# Fitting a helical minibinder to a bacterial ferritin-like protein

How can a small protein cover a surface that mixes oily side chains with charges and exposed backbone? This site on a bacterial ferritin-like diiron domain-containing protein spans helices and a loop, and any polar group buried there gives up its contact with water.

Target sequence: MHSVTLDHDTAAKRNDNMTRYTFDKQAVLAVLNRILEAELTGVVKYTHFSFMIFGLNRLPLVTWFREQANESLLHAHEVGEMITNIGESPSFALDSLKVGAESQDTMEILRASLAHEEHALSLYRELVDLVKDKSIMLEEFARKMIATEEMHCGEVDKMIRQPGL

Starting binder, 84 residues: MFRGGRKPTKEELEEMLAEAKEGVEILRKLVETESEKILLETAEMNVREAEENIDDPDANVYFPLKIALGLIAFFISVKKRRKQ

Modelled complex:
Amino acid sequence: MHSVTLDHDTAAKRNDNMTRYTFDKQAVLAVLNRILEAELTGVVKYTHFSFMIFGLNRLPLVTWFREQANESLLHAHEVGEMITNIGESPSFALDSLKVGAESQDTMEILRASLAHEEHALSLYRELVDLVKDKSIMLEEFARKMIATEEMHCGEVDKMIRQPGL
Amino acid sequence: MFRGGRKPTKEELEEMLAEAKEGVEILRKLVETESEKILLETAEMNVREAEENIDDPDANVYFPLKIALGLIAFFISVKKRRKQ
Repeated sequence: MHSVTLDHDTAAKRNDNMTRYTFDKQAVLAVLNRILEAELTGVVKYTHFSFMIFGLNRLPLVTWFREQANESLLHAHEVGEMITNIGESPSFALDSLKVGAESQDTMEILRASLAHEEHALSLYRELVDLVKDKSIMLEEFARKMIATEEMHCGEVDKMIRQPGL
Repeated sequence: MFRGGRKPTKEELEEMLAEAKEGVEILRKLVETESEKILLETAEMNVREAEENIDDPDANVYFPLKIALGLIAFFISVKKRRKQ
């Protein structure tokens, strides 16, 4: 009910929040929508990367990127379910994130992948900060995703293996 | 759809491809924003990969088809949940 007038008093809004959630619902929704955006971006980017790998490392990297694209899609569905579980509708904006011609240089693709995974990791950490001690469901979800994204970052970093980093 | 389990047969893969092609046509009629166009184009890329390789015994078209079908389902779900 977003069209109601300012005649709604603060007590009515506080009562609705107290009956179901102790966390800041609007702040949590904003982070969940950004996570959804990041996960959908992952589906798009990893699909593109899987078509751009050439040379001796093609087969294992294409396999990995397709698995990651599918995993990101599963996560997008899960985040969408979390958003509807708190009574909201999913929203995302991909038009501000450039998804276009990527380098065919494998190392540039891997660095872009690492940056993406680190961005997703930072969003899940933000979610934990908003919901710890306030929602077991959202905290457990976020902690599971942090563990998953830390493993992904580690795997991509091993693929890069840059001296001096 | 995303739960894994028994590996699909060739006939099941062909059914997934036909469903995904029909789903892309539906999405084309629903796209309104650049964000939605990006999701449509990604689904189209995965359908094209699957269609080009479905008869190659060494290709794994299952993941492209799952990605396409999942994107289609996600897109339609979001369009149905528009706020009032």

Nothing here is measured: both the structures and the outcomes are computed predictions.

The binder meets the target with its second and third helices. All mutations are in the binder, and each variant is compared with the template, the best design so far.

## S35→A

What happens when this serine in helix 2 loses its hydroxyl?

S35→A leaves predicted binding about the same, and the template stays. Alanine still rests against target F92, A93 and L94 but gives up the hydrogen bond to the L94 backbone, which suggests that this bond contributes little.

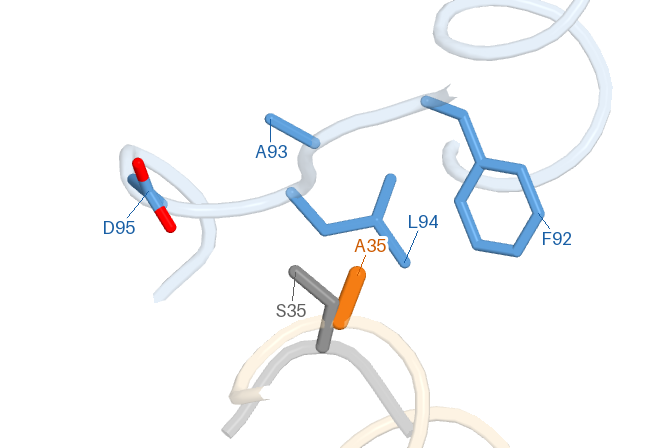
S35→A beside target F92, A93, L94 and D95, with the old side chain gray, the new one orange and the target's residues blue. In every panel, a dashed line is a polar contact in that particular model; the discussion ignores those that don't recur across predictions.

## M45→L/F74→H

How do leucine in helix 2 and histidine in helix 3 fare together?

M45→L/F74→H gives a large predicted loss and is dropped. In the template, M45 lies against target H48 and F51, and F74 against target L36, L40 and H77. The variant has no reliable docked position. Histidine may be too polar for those leucines, but either mutation could be responsible.

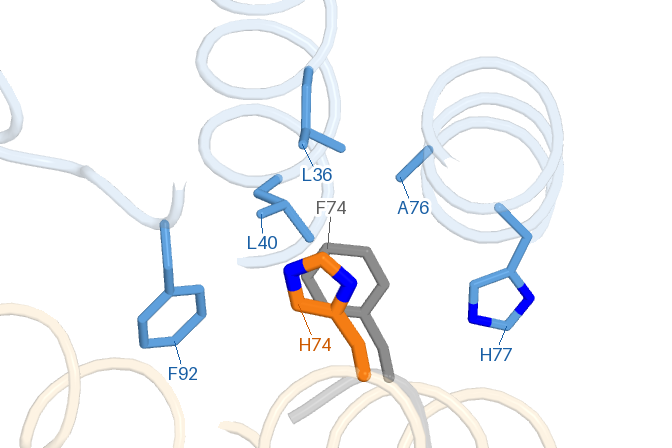
F74→H with target L36, L40, A76, H77 and F92.

## N60→D

What does a negative charge do in this binder loop?

N60→D is predicted to stabilize the complex and becomes the template. Asparagine only grazes target R66, whereas the similarly sized aspartate forms a salt bridge with it, the likely source of the gain. Binder F63 also picks up target A69, and binder R81 reaches target P90.

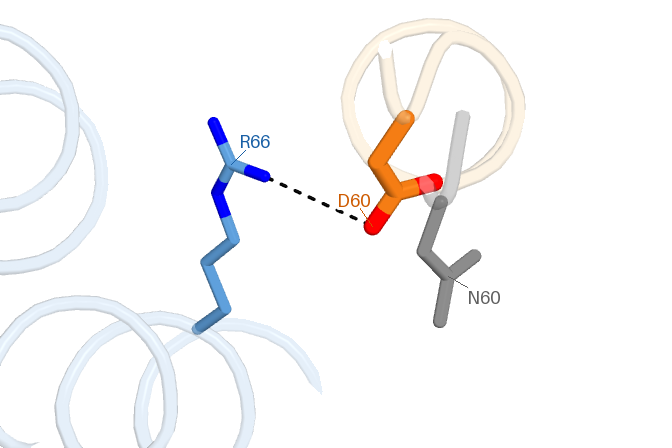
N60→D with target R66.

## L39→Q/D60→T/F74→L

What about glutamine in helix 2, threonine in the loop and leucine in helix 3?

L39→Q/D60→T/F74→L is predicted to destabilize the complex greatly, and is set aside. The variant cannot be placed with confidence. It makes polar a side chain that touched target L40, F92 and L94, removes the charge facing target R66, and takes away the ring at 74. Any of these could matter.

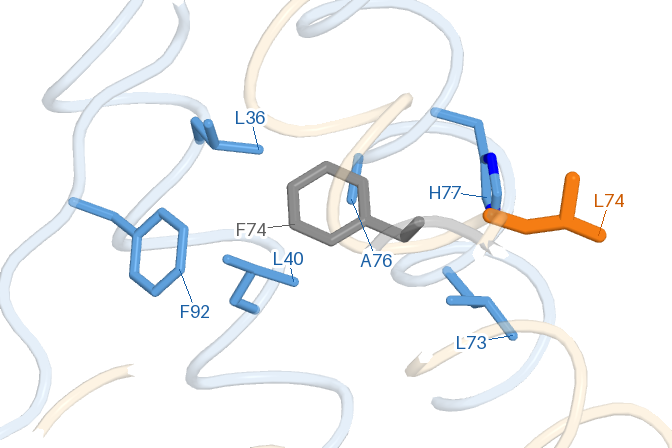
F74→L, with the variant overlaid on the earlier design's pose, near target L36, L40, L73, A76, H77 and F92.

## M45→F/F74→Y/R81→F

How does the interface respond to these aromatic side chains?

M45→F/F74→Y/R81→F brings a large predicted loss, so the template stands. F45 keeps methionine's contacts with target T47 and F51, and F81 adds target E88 and S89. Y74 loses target A76, while binder L39 leaves target L40. Tyrosine's hydroxyl may sit poorly among leucines, though its effect is not isolated.

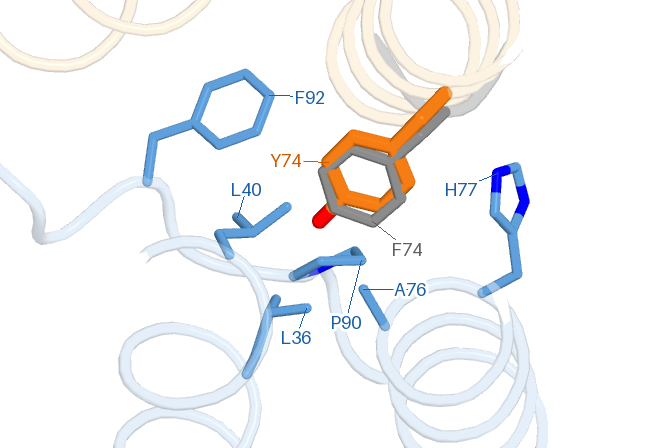
F74→Y with target L36, L40, A76, H77, P90 and F92.

## L39→F/E49→D/R81→I

What follows from a ring at 39, a shorter acid at 49 and isoleucine at 81?

L39→F/E49→D/R81→I produces a large predicted loss and is not kept. Each new residue retains its target partners: L40, F92 and L94 for F39, F51 for D49, and T84 and P90 for I81. Binder S35, M45 and F63 each lose a contact, hinting at a shifted fit without revealing the cause.

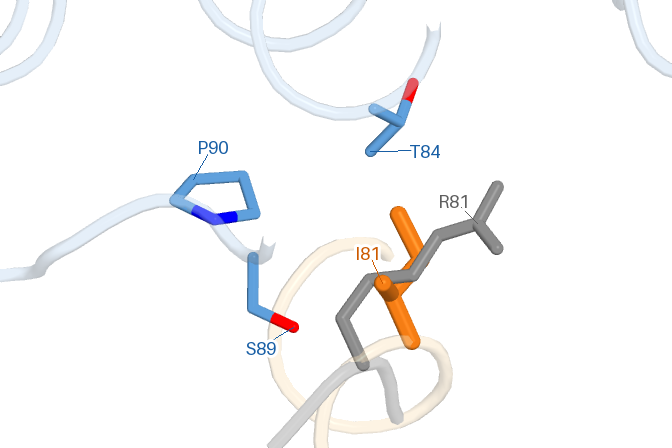
R81→I with target T84, S89 and P90.

## I38→W/T42→I

How does more hydrophobic bulk on helix 2 play out?

I38→W/T42→I is predicted to weaken the complex severely and is discarded. Position 38 trades target V44 and L94 for L97 and V99, while I42 stays on target V44. Binder L39 and M45 lose target L40 and T47, respectively. Tryptophan may not fit isoleucine's space, though I42 could share the blame.

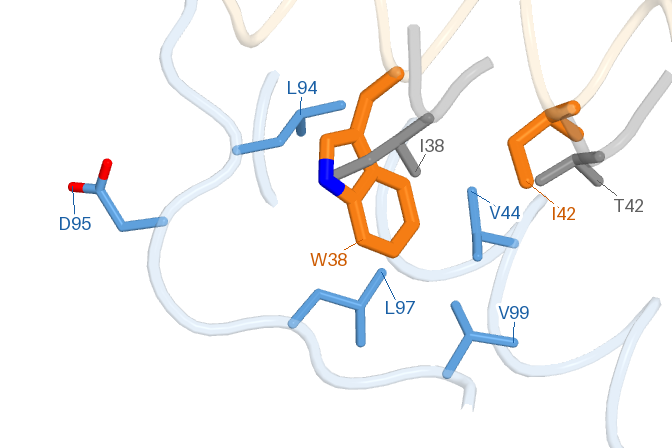
I38→W/T42→I with target V44, L94, D95, L97 and V99.

## S77→N/R81→W

What do asparagine and tryptophan do late in helix 3?

S77→N/R81→W yields a predicted gain, and both mutations enter the template. S77 had no lasting contact, and N77 only brushes target H77. W81 keeps arginine's contacts with target T84 and P90, adds target G80 and E81, and hydrogen-bonds to the target S89 backbone. A broad ring with a hydrogen-bond donor plausibly suits this helix-loop junction, although neither mutation is tried alone.

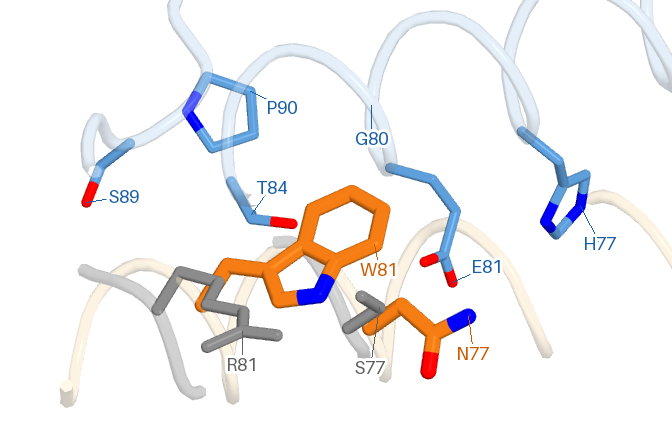
S77→N/R81→W with target H77, G80, E81, T84, S89 and P90.

## N77→F

What if position 77 also carries a ring?

N77→F makes no appreciable predicted difference, so N77 stays. Phenylalanine covers target G80, E81 and T84, but binder W81 loses G80 and E81. The rings appear to compete for the same surface, and new hydrogen bonds from binder S35 to target D95 bring no net benefit.

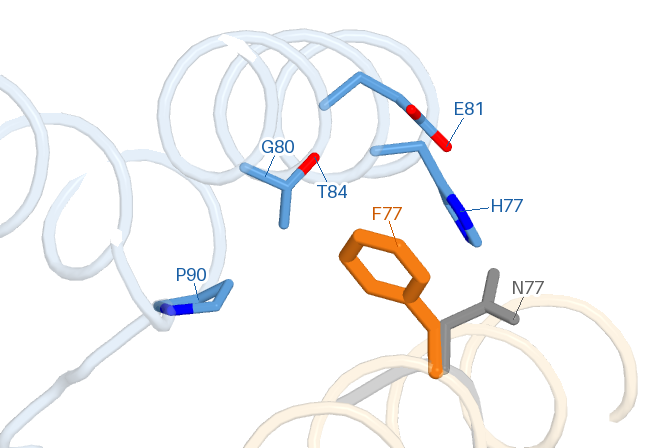
N77→F with target H77, G80, E81, T84 and P90.

## S35→I/E49→Y/D60→Y

What comes of replacing a serine and two acids with larger, neutral residues?

S35→I/E49→Y/D60→Y results in a large predicted loss and is abandoned. Y49 hydrogen-bonds to target R66, but Y60 loses the salt bridge there. I35 lacks serine's bond to target L94, and binder L39 parts from target F92 and L94. Since alanine was tolerated at 35, crowding or lost charge seems likelier to matter than the missing hydroxyl.

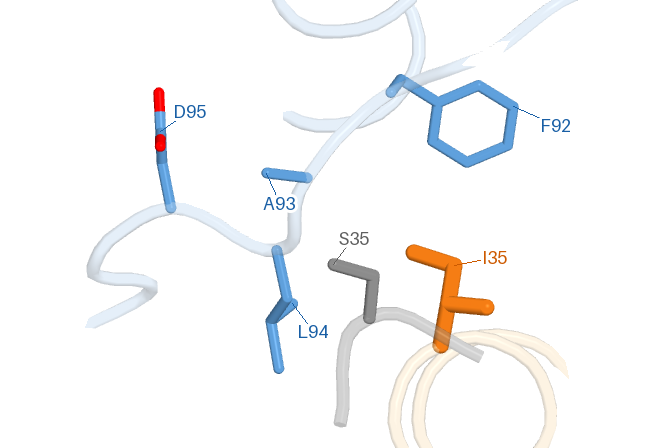
S35→I with target F92, A93, L94 and D95.

## F63→I/V78→F/R82→K

What happens when helix 3 loses one ring, gains another and swaps arginine for lysine?

F63→I/V78→F/R82→K is predicted to stabilize the complex and becomes the template. I63 keeps target R66 but gives up F51, A69 and N70. F78 adds target P90 to valine's contact with F92, and K82 preserves the hydrogen bond to the P90 backbone. Better coverage of the target loop may explain the gain, though credit cannot be assigned. Binder D60's salt bridge disappears, so it is evidently dispensable here.

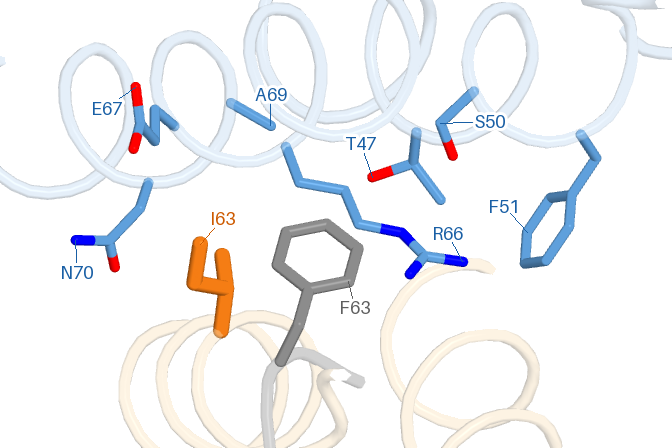
F63→I with target T47, S50, F51, R66, E67, A69 and N70.

## M45→N/F74→M

How do asparagine at 45 and methionine at 74 compare with the template?

M45→N/F74→M gives a predicted loss and is not retained. N45 holds target F51 but loses T47 and H48. M74 gains target L73 while losing L36 and F92. Both sites seem less well filled, one by a shorter polar group and the other by a flexible chain.

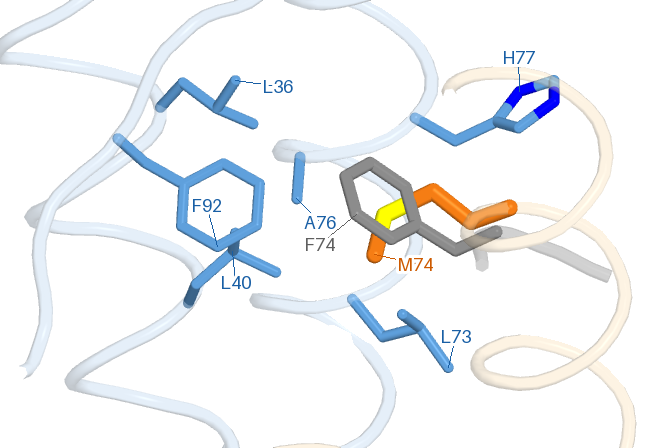
F74→M with target L36, L40, L73, A76, H77 and F92.

## I63→F/F78→I/W81→K

What if the ring returns to 63 while those at 78 and 81 go?

I63→F/F78→I/W81→K is predicted to destabilize the complex, and the template holds. F63 regains broad contact, and binder D60 its salt bridge. I78 loses target F92. K81 pairs with target E81 and hydrogen-bonds to T84, but gives up P90 and the S89 backbone. The new polar contacts apparently cannot replace aromatic coverage of the loop.

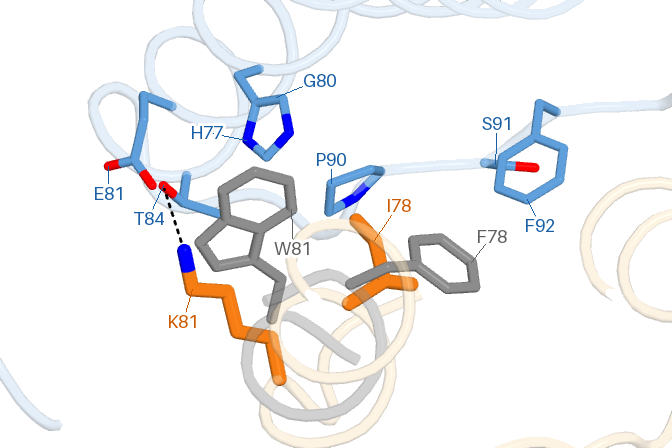
F78→I/W81→K with target H77, G80, E81, T84, P90, S91 and F92.

## L39→R/F74→L

How does the site take arginine at 39 alongside leucine at 74?

L39→R/F74→L causes a large predicted loss and goes no further. R39 stays near target L40 and F92 but loses L94, while L74 retains only target H77. Binder F78 reaches target L36 and L40 without rescuing the variant. Both a charge in oily surroundings and the missing ring are plausible causes.

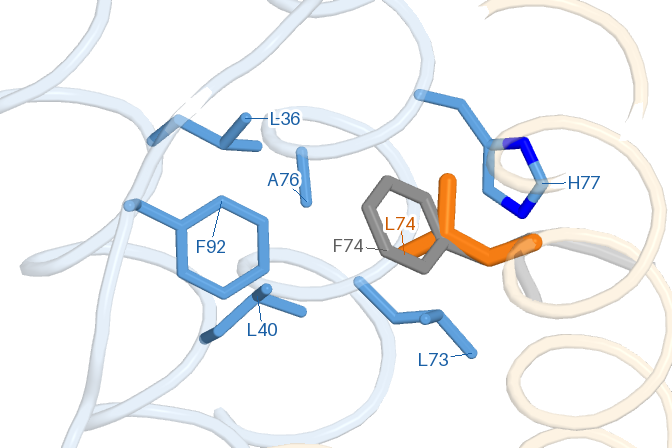
F74→L with target L36, L40, L73, A76, H77 and F92.

## E34→L

Does the charge at this helix 2 position matter?

E34→L is essentially neutral for predicted binding and is not adopted. Glutamate and leucine both touch target D95. Removing an acid beside another acid might relieve repulsion, but any such effect appears small.

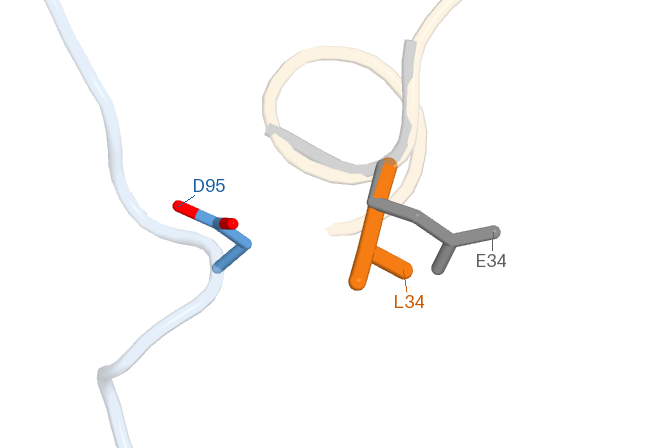
E34→L with target D95.

## L39→F

What does phenylalanine at 39 do by itself?

L39→F brings a predicted loss, so leucine stays. The ring keeps target L40 and F92 but loses L94, and binder F74 loses target F92. With glutamine and arginine also appearing only in losing variants, this suggests that the position needs leucine's shape as well as its hydrophobicity.

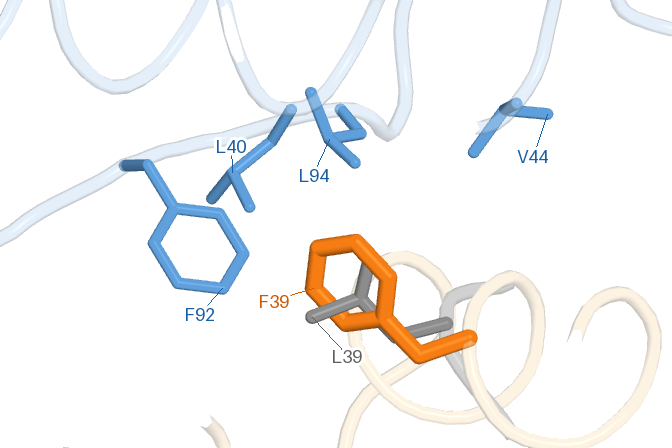
L39→F with target L40, V44, F92 and L94.

## I67→V

What is the effect of trimming one carbon here in helix 3?

I67→V leaves predicted stability roughly unchanged, and the template keeps isoleucine. Valine maintains contact with target N70 and exchanges R66 for A69, so either branched side chain seems adequate.

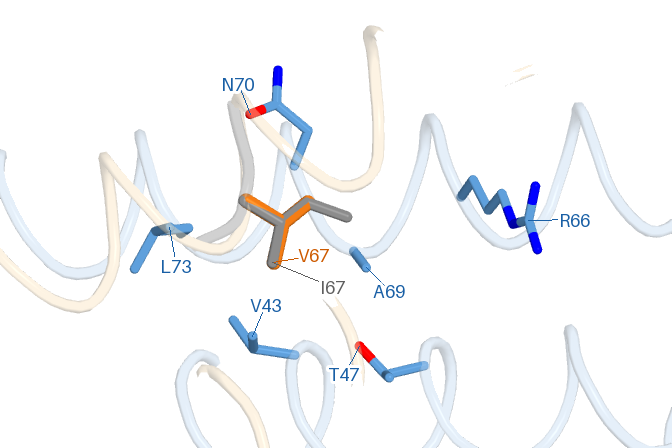
I67→V with target V43, T47, R66, A69, N70 and L73.

## G70→P

How does proline behave in place of this helix 3 glycine?

G70→P is predicted to destabilize the complex and is left out. The backbone hydrogen bond to target H77 survives, and proline touches target L73, but binder L71 loses target V43. Proline lacks the amide hydrogen that a helix relies on, so local distortion is a likely explanation.

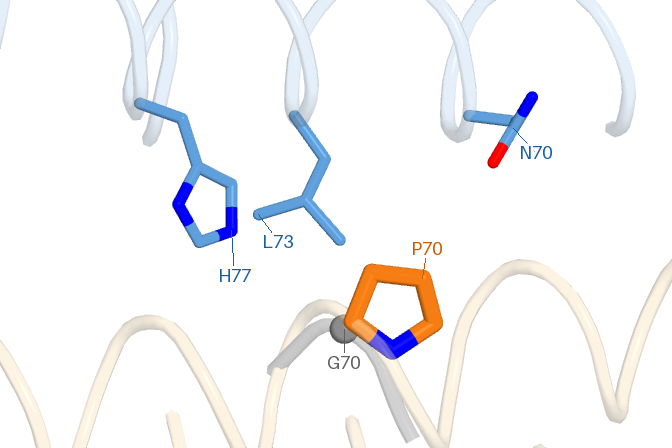
G70→P with target N70, L73 and H77.

## What the target wants from a binder

The best design carries N60→D/F63→I/S77→N/V78→F/R81→W/R82→K, with a large predicted gain over the start and a confidently modelled interface.

Final binder: MFRGGRKPTKEELEEMLAEAKEGVEILRKLVETESEKILLETAEMNVREAEENIDDPDADVYIPLKIALGLIAFFINFKKWKKQ

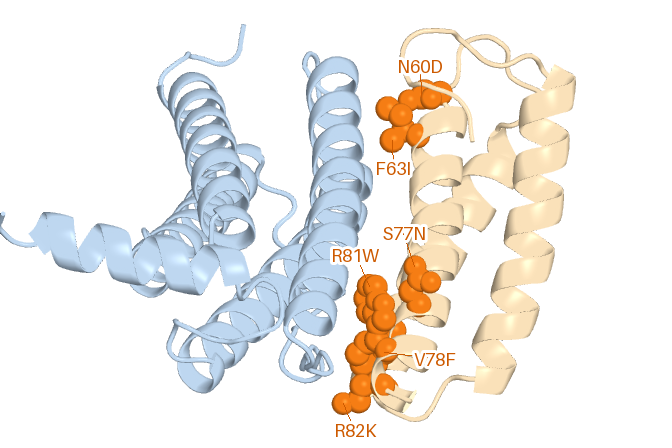
The final complex, with the target pale blue, the binder pale orange and side chains that differ from the start as orange spheres.

The predictions favor a closely fitted hydrophobic center, with binder L39 against target L40, F92 and L94, and binder F74 against target L36, L40, A76, H77 and F92. Every variant replacing F74 fares worse, though each carries other mutations. Around this center, the favored design keeps the nonpolar I38, M45 and L71.

At the target loop, the predictions favor aromatic F78 and W81, with W81 and K82 hydrogen-bonding to the target backbone. Near target R66 they favor acidic residues: D60 gives a predicted gain when introduced, although binder E49 supplies the final salt bridge.

Binder positions 34, 35, 67 and 77 tolerate the single substitutions tried. The predictions argue against a ring at 39 and proline at 70 and, less directly, against polar groups in the hydrophobic center or extra bulk at 35 and 38.